# A Nanobody Against a Thermococcus DUF2240 Protein

How does a binder cover an oily patch when charged groups lie all around it? That was the problem posed by this site on a DUF2240 domain-containing protein from Thermococcus. Its helices and loops offered leucines, tyrosines and a methionine, mixed with arginines and acidic residues that are costly to bury without partners.

The target sequence, possibly one domain of the protein: MHPIKRAVEYKGSIEFTRSELVGILAFSLRLMDVKSAKELIAKSLEEGLLEEKGGLLVVNKALLSEEEAGEDFFNEMVSYIAEALGWEREEVIEGIKSLRERYGDLDERVLVYLLGMDKGVDMSRFRDRLEL

The starting nanobody, 124 residues long: QVQLVETGGGLVQPGGSLRLSCTASGFTFSDYFMNWVRQAPGKGLEWLSLILSNGNGASYADSVKGRFTISRDNAKNTLYLQMNSLQPDDTAVYFCARQDEGLLGELDPEYYHWGQGTQVTVSS

Predicted complex (target, then binder):
């Protein structure tokens, strides 16, 4: 589950002060250290997942839902490859990590697709959802 | 028969630009990821870039990132490489390569279909 979604569920609100969100992520939920929490907030602001409004950080719920759907799709493809090859999930994840050395500019879901292609798995069922 | 024909190579001064083209035939071009690969004199193959089948994503080797741009026109069955800020170390034969299999590790010629290549020479 996305850390920002966990913070929303913990607080019951989509609005946070910066220090409140850091405190929830690092101390209440213990998901990461303070430095990592600040980096996540900075990245989320850059991506529009968080919006600064009147001194508060406000979560973009539509974008948060979109990012979670992307994680579900990623996991679906990983499981499909693992089953097709008789691999553990960890072996599939390690293969994706190796592909990042060359193809790290591509979307993670495309990297999973490339891994399937590399290993001779028929990935054609995923082409439309990846818009390939 | 699958064919890939590279054009646009030539002699250029350091700092110059060239645009390479690769015309594809004998297969459904829009179904395949495409690559540019080069081979400098006396050296092995160096992968440069990959572009997704729909053209909506690309990846680059660190050696060319920011200077080279891969693109494709699926209606014309043509792959492009825009090369800017060329340096003498970019001197090589440049190959268009259709991605068939084998993405991990070293380039294996068996997993790609290759064009004949086009020579790029960067010299004063």

Every structure and outcome here was predicted by a model, and none was measured. Residues are numbered sequentially along each chain, not by an antibody scheme.

At the start, the binder's Phe33 in CDR1, Trp47 in the framework, and Leu50 and Leu52 in CDR2 lay against largely hydrophobic target side chains, while the CDR3 backbone hydrogen-bonded to the target's Arg102 and Asp118. A script then chose mutations one at a time, each made on the best design so far, the incumbent, and compared with it.

## CDR3 and the surface around target Tyr103

The first mutant changed Gly102 to Ile in the binder's CDR3, where the glycine had only grazed target Asp118. It scored level with the incumbent and was set aside. The isoleucine lay against target Leu114, Met117 and Asp118, but contacts elsewhere with target Tyr103, Tyr113 and Arg127 were lost, so gains and losses may have cancelled.

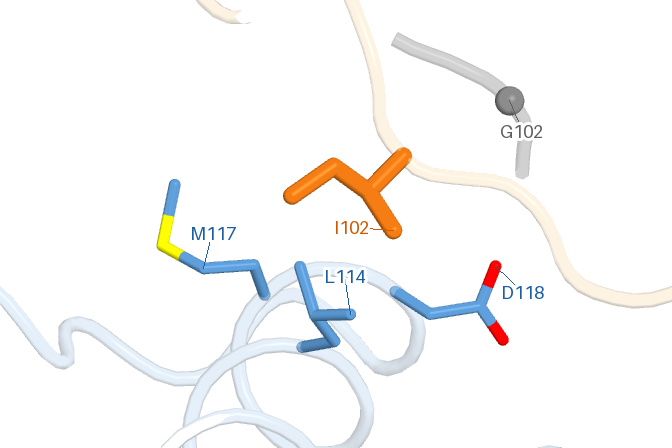
Gly102 to Ile, with the old binder laid onto the new pose, the old residue in gray, the new in orange, and target Leu114, Met117 and Asp118 in blue. The close-ups each come from a single predicted structure, whose polar contacts are dashed; the discussion ignores those that don't recur across predictions.

Next came Leu50 to Val in CDR2, shortening a side chain that rested on target Tyr103. The modelled interface was essentially unchanged, and leucine stayed. Valine still reached that tyrosine, which probably sufficed. Around it, the binder's Ser59 gained backbone partners in target Gly104 and Asp105, while its Phe33 and Trp47 lost some packing.

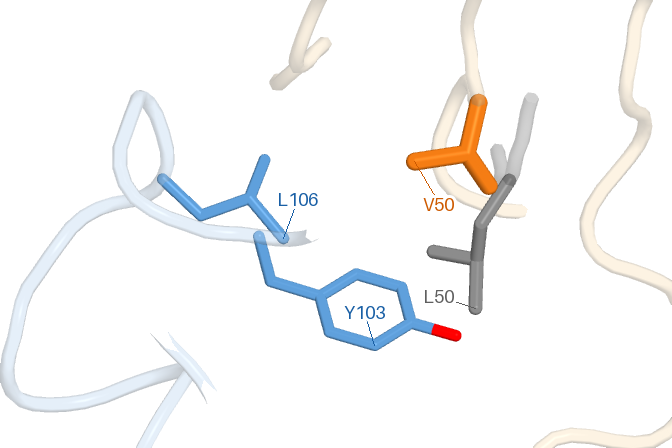
Leu50 to Val, beside target Tyr103 and Leu106.

Back in CDR3, Gly105 to Leu replaced a residue whose backbone hydrogen-bonded to target Arg102. This mutant scored above the incumbent and took its place. The leucine packed against target Leu99 and Arg102. Its binder neighbour Leu104 traded target Leu99 for Leu114 and gained backbone hydrogen bonds to target Arg102 and Tyr103, though binder Leu103 lost its bond to target Asp118. The added nonpolar surface plausibly seated the loop better against the helix.

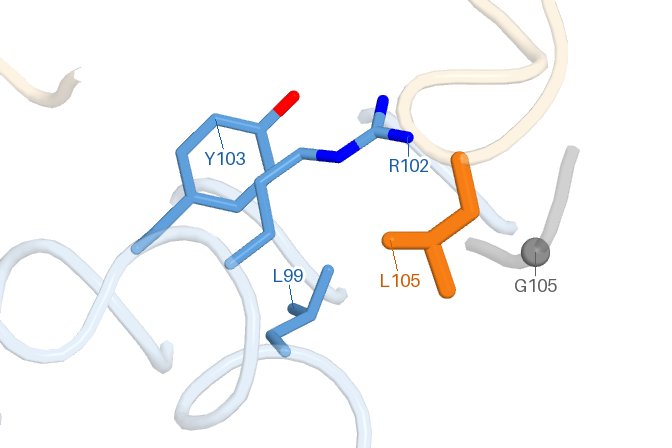
Gly105 to Leu, with target Leu99, Arg102 and Tyr103.

## CDR2 and the end of the target chain

The mutation Asn54 to Arg altered a binder residue that hydrogen-bonded to the backbone of target Glu131 and touched target Leu132. The modelled interface improved, and the arginine was carried forward. It lay along both target residues, while binder Asn56 took up a bond to the Glu131 backbone. A long, positive side chain probably suited this acidic end of the target, although no salt bridge was seen.

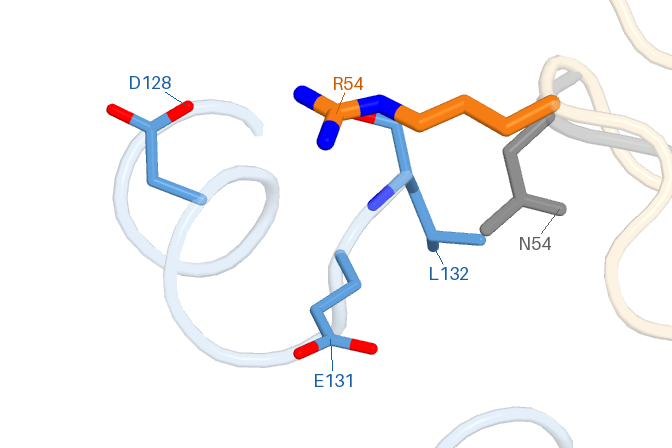
Asn54 to Arg, near target Asp128, Glu131 and Leu132.

Next door, Ser53 to Phe put a ring where the incumbent's serine only brushed target Arg127 and Leu132. The mutant was inferior by the score. The ring met target Tyr113, Arg127 and Leu132, and binder Asp31 exchanged a backbone hydrogen bond to that arginine for a salt bridge. Binder Phe33, however, lost target Leu132, suggesting that the two rings competed for one surface.

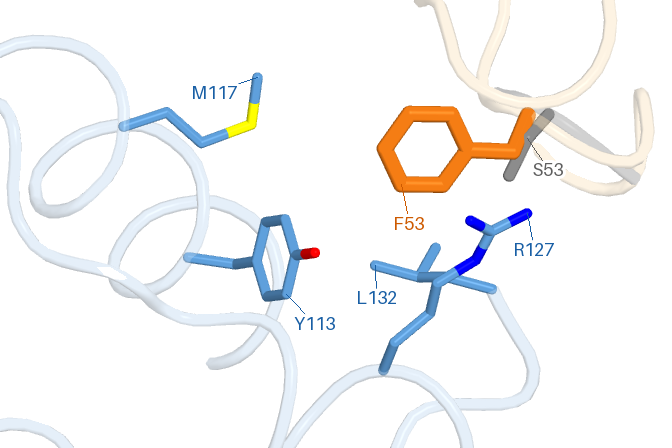
Ser53 to Phe, with target Tyr113, Met117, Arg127 and Leu132.

With Asn56 to Lys, the binder exchanged the amide that now bonded to the backbone of target Glu131 for a positive charge. Predicted binding hardly moved, so asparagine remained. The lysine leaned on target Glu131 and Leu132, while binder Arg54 left Glu131 and made a backbone hydrogen bond with Leu132. This looked like an even trade.

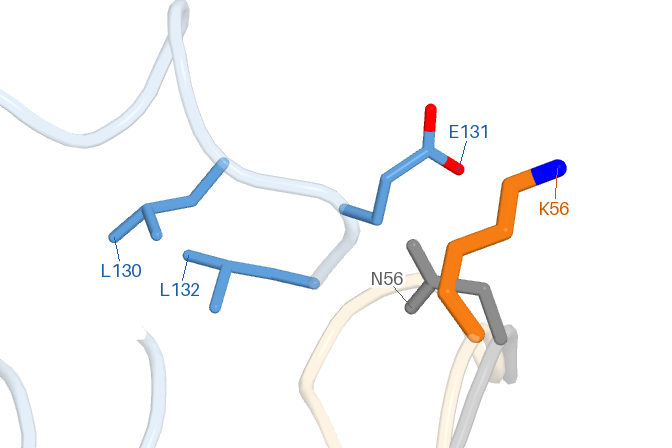
Asn56 to Lys, alongside target Leu130, Glu131 and Leu132.

## The helices bearing target Tyr103 and Met117

The next mutation, Leu50 to Phe, enlarged the binder residue resting on target Tyr103. It scored below the incumbent. The ring kept that contact and reached target Leu106 and Leu114, but binder Trp47 came off the tyrosine. A backbone-to-backbone hydrogen bond that had by now formed between binder Gly102 and target Met117 also disappeared. Since valine had been tolerated, excess bulk was the likely fault.

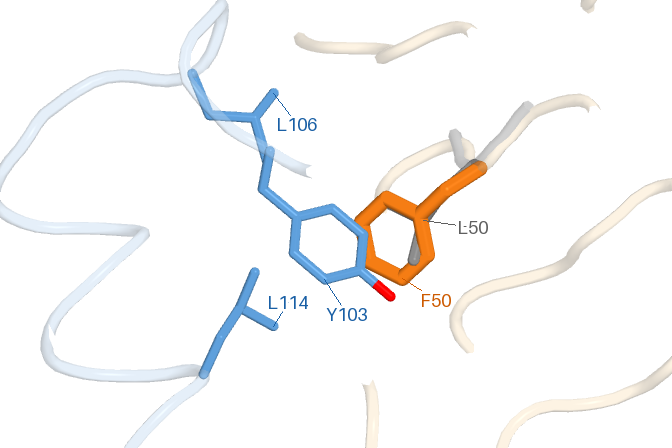
Leu50 to Phe, among target Tyr103, Leu106 and Leu114.

Gly102 to Thr changed the very CDR3 residue whose backbone paired with that of target Met117. The modelled interface deteriorated. Threonine only skimmed target Met117 and Asp118, and the hydrogen bond was gone. Perhaps the loop now relied on glycine's small size or flexibility, as it had not when isoleucine was tried in the starting design.

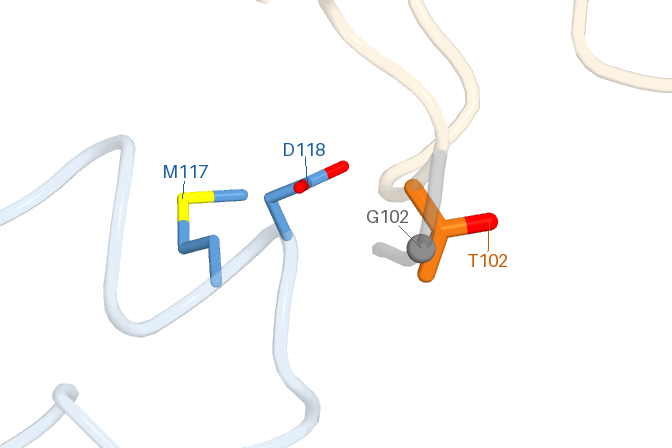
Gly102 to Thr, next to target Met117 and Asp118.

In CDR2, Ser59 to Arg replaced a small residue that hydrogen-bonded to the backbone of target Arg102 and sat against target Tyr103. This mutant scored far below the incumbent. Its placement on the target was too uncertain for contacts to be described. A long cation near the target's arginine may have been hard to accommodate, but that remained conjecture.

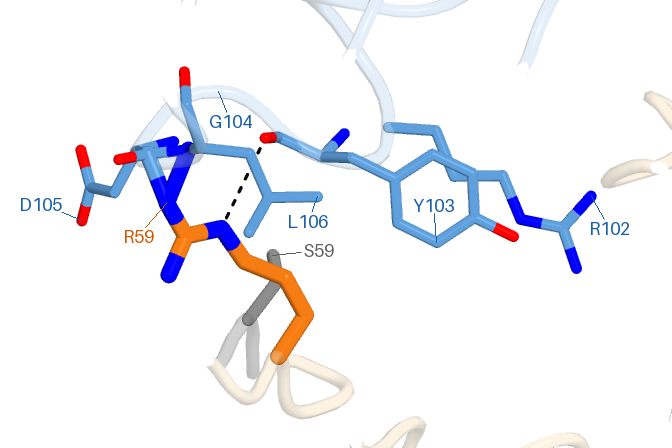
Ser59 to Arg, with the target stretch from Arg102 to Leu106.

Then came Leu104 to Ile in CDR3. The leucine had packed against target Leu114 and Asp118, and its backbone had bonded to target Arg102, Tyr103 and Asp118. The two designs scored about alike, and the incumbent stood. Isoleucine kept only a glancing contact with target Tyr103, so the contacts did not explain the tie.

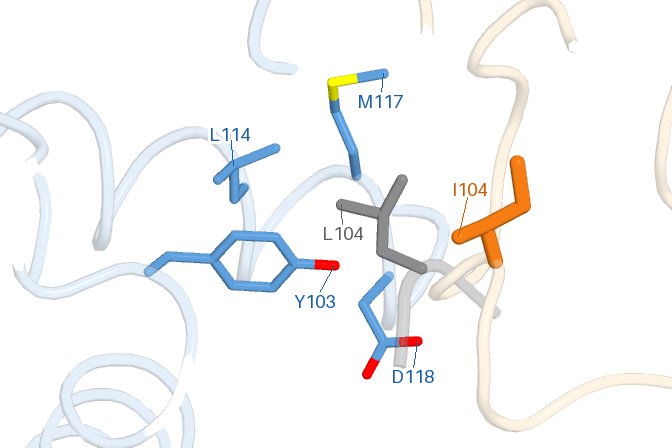
Leu104 to Ile, with target Tyr103, Leu114, Met117 and Asp118.

Gly102 to Leu placed a large nonpolar side chain on the binder residue paired with the backbone of target Met117. The mutation was predicted to diminish binding. Leucine made contact with target Leu114 and Met117 but lacked the backbone bond. Apparently the extra packing did not repay the loss of the close approach that glycine allowed.

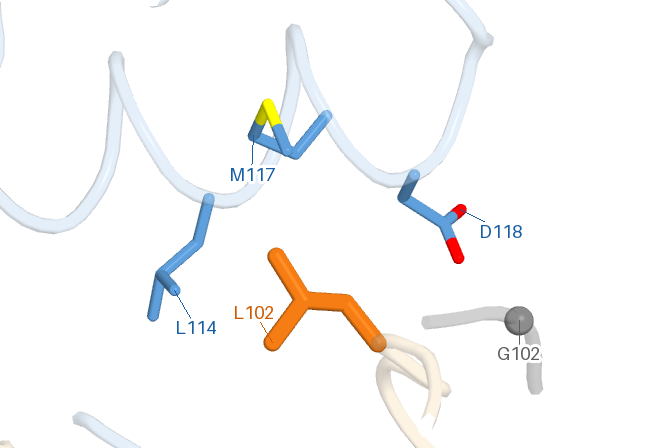
Gly102 to Leu, with the old binder laid onto the new pose, near target Leu114, Met117 and Asp118.

## CDR1 and CDR3 along target Tyr113 to Arg127

In CDR1, Phe33 to Leu swapped out a ring that spanned target Tyr113, Leu114 and Leu132. The modelled interface deteriorated sharply. Leucine touched target Met117 instead, and binder Gly102 lost its bond to that residue. The smaller side chain probably could not bridge the hydrophobic patch as the flat ring had.

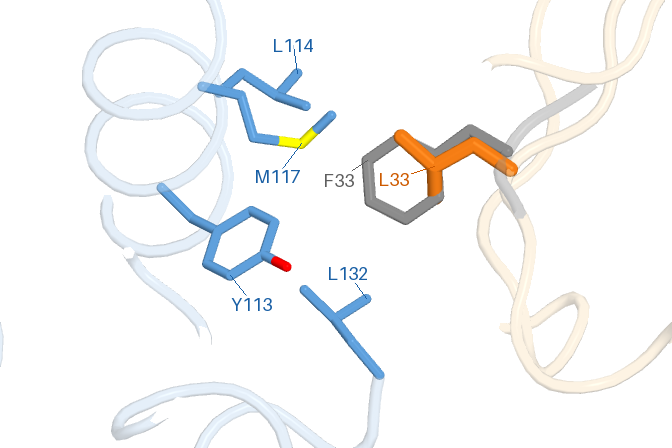
Phe33 to Leu, facing target Tyr113, Leu114, Met117 and Leu132.

Ser30 to Thr added a methyl group to a CDR1 residue that scarcely reached target Arg127. By the score it was a draw, and serine was retained. Threonine was just as marginal a contact, as one might expect at the rim of an interface.

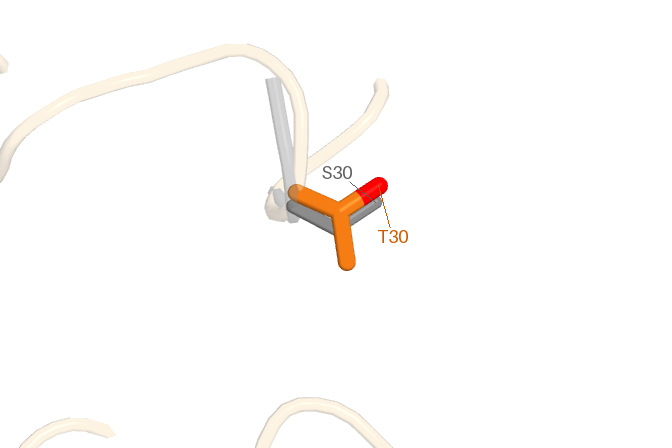
Ser30 to Thr, with no target residue near enough to be drawn.

Gly102 to Asp brought a negative charge to the CDR3 position bonded to the backbone of target Met117. The mutant was far inferior by the score. Aspartate made only faint contact with target Met117 and Asp118, without the hydrogen bond. Repulsion from Asp118 may have added to the cost of replacing glycine, which would account for a larger penalty than with threonine or leucine.

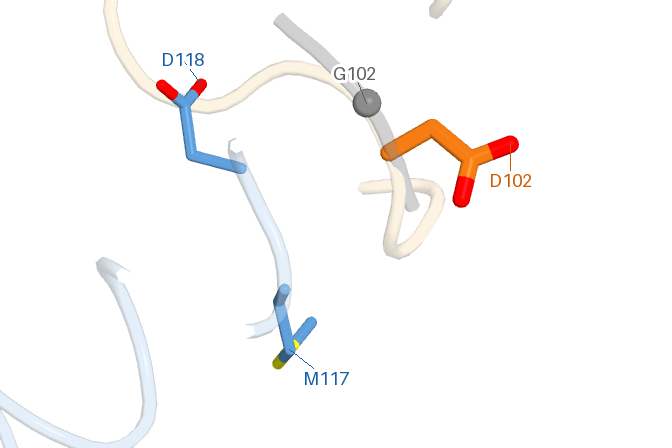
Gly102 to Asp, beside target Met117 and Asp118.

Leu104 to Ser revisited the binder leucine that lay on target Leu114 and Asp118 and bonded through its backbone to target Arg102, Tyr103 and Asp118. Predicted binding held steady, and the incumbent was kept. Serine retained only the backbone bond to Asp118, and binder Gly102 lost its bond to target Met117. Again the contacts did not explain the tie, which also cautioned against blaming that lost bond alone in other mutants.

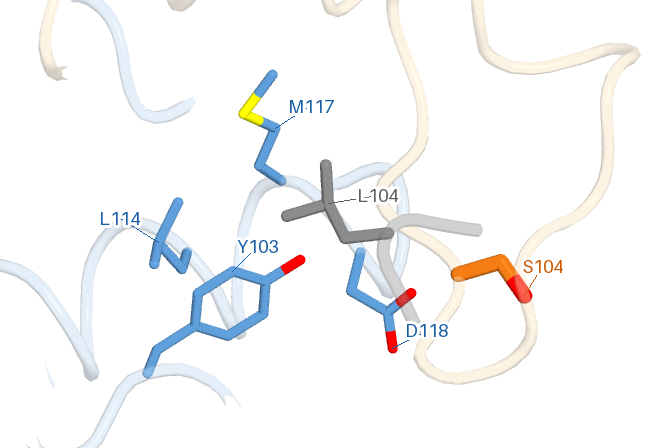
Leu104 to Ser, with target Tyr103, Leu114, Met117 and Asp118.

One position earlier in CDR3, Leu103 to Pro changed a residue that just grazed target Asp118. This mutant was superior by the score and became the incumbent. Proline touched Asp118 as lightly as leucine had, while binder Leu105 gained contact with target Ser98. Because proline restricts the backbone, it may have favored a loop shape that fitted the target.

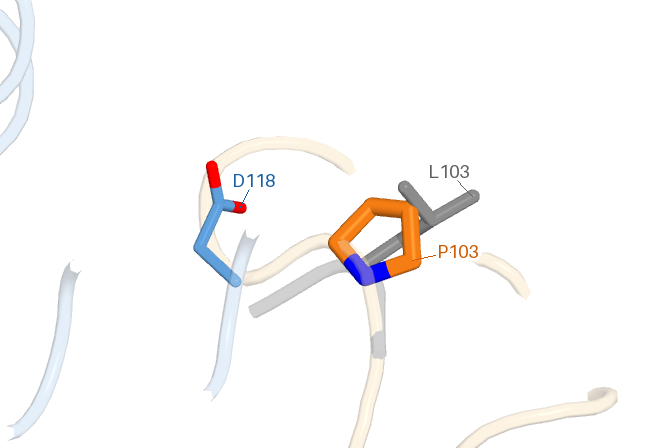
Leu103 to Pro, near target Asp118.

Phe33 to Tyr added a hydroxyl to the CDR1 ring, which now lay against target Tyr113, Leu114, Met117 and Leu132. The mutation was predicted to diminish binding greatly. Tyrosine kept only Leu114, and the hydrogen bonds from binder Ser53 to target Arg127 and from binder Gly102 to target Met117 were lost. The patch probably had neither room nor a polar partner for the hydroxyl.

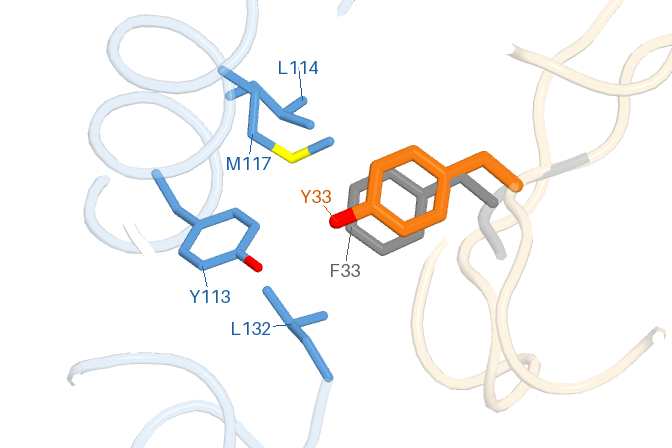
Phe33 to Tyr, facing target Tyr113, Leu114, Met117 and Leu132.

## The whole interface

The best design carried Gly105 to Leu, Asn54 to Arg and Leu103 to Pro. It scored far above the starting nanobody, and its interface was predicted with moderate confidence.

Its sequence: QVQLVETGGGLVQPGGSLRLSCTASGFTFSDYFMNWVRQAPGKGLEWLSLILSRGNGASYADSVKGRFTISRDNAKNTLYLQMNSLQPDDTAVYFCARQDEGPLLELDPEYYHWGQGTQVTVSS

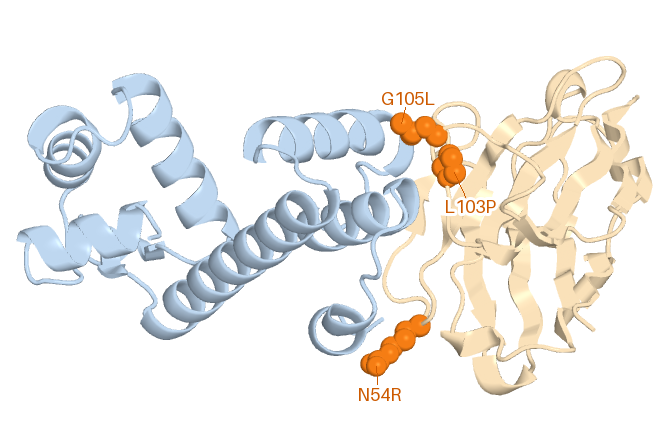
The final complex, with the target in pale blue, the binder in pale orange, and side chains that differ from the start as orange spheres.

So what did this target want from a binder? At the hydrophobic centre, the predictions favored phenylalanine at binder position 33, spread across target Tyr113, Leu114, Met117 and Leu132, and a modest aliphatic residue at position 50 against target Tyr103. The binder's Trp47 and Leu52 added packing and its Lys65 paired with target Asp105, though none of these was varied. Elsewhere in CDR2, the predictions favored arginine at 54, by the acidic end of the target, and small serines at 53 and 59.

In CDR3 they favored glycine at 102, proline at 103, and leucine at 105 to cover target Ser98 and Leu99. Binder positions 30, 56 and 104 tolerated the replacements tried. The changes to avoid, by these predictions, were leucine or tyrosine at 33, phenylalanine at 50 or 53, arginine at 59 and, once CDR3 lay against target Met117, a side chain at 102, above all an acidic one.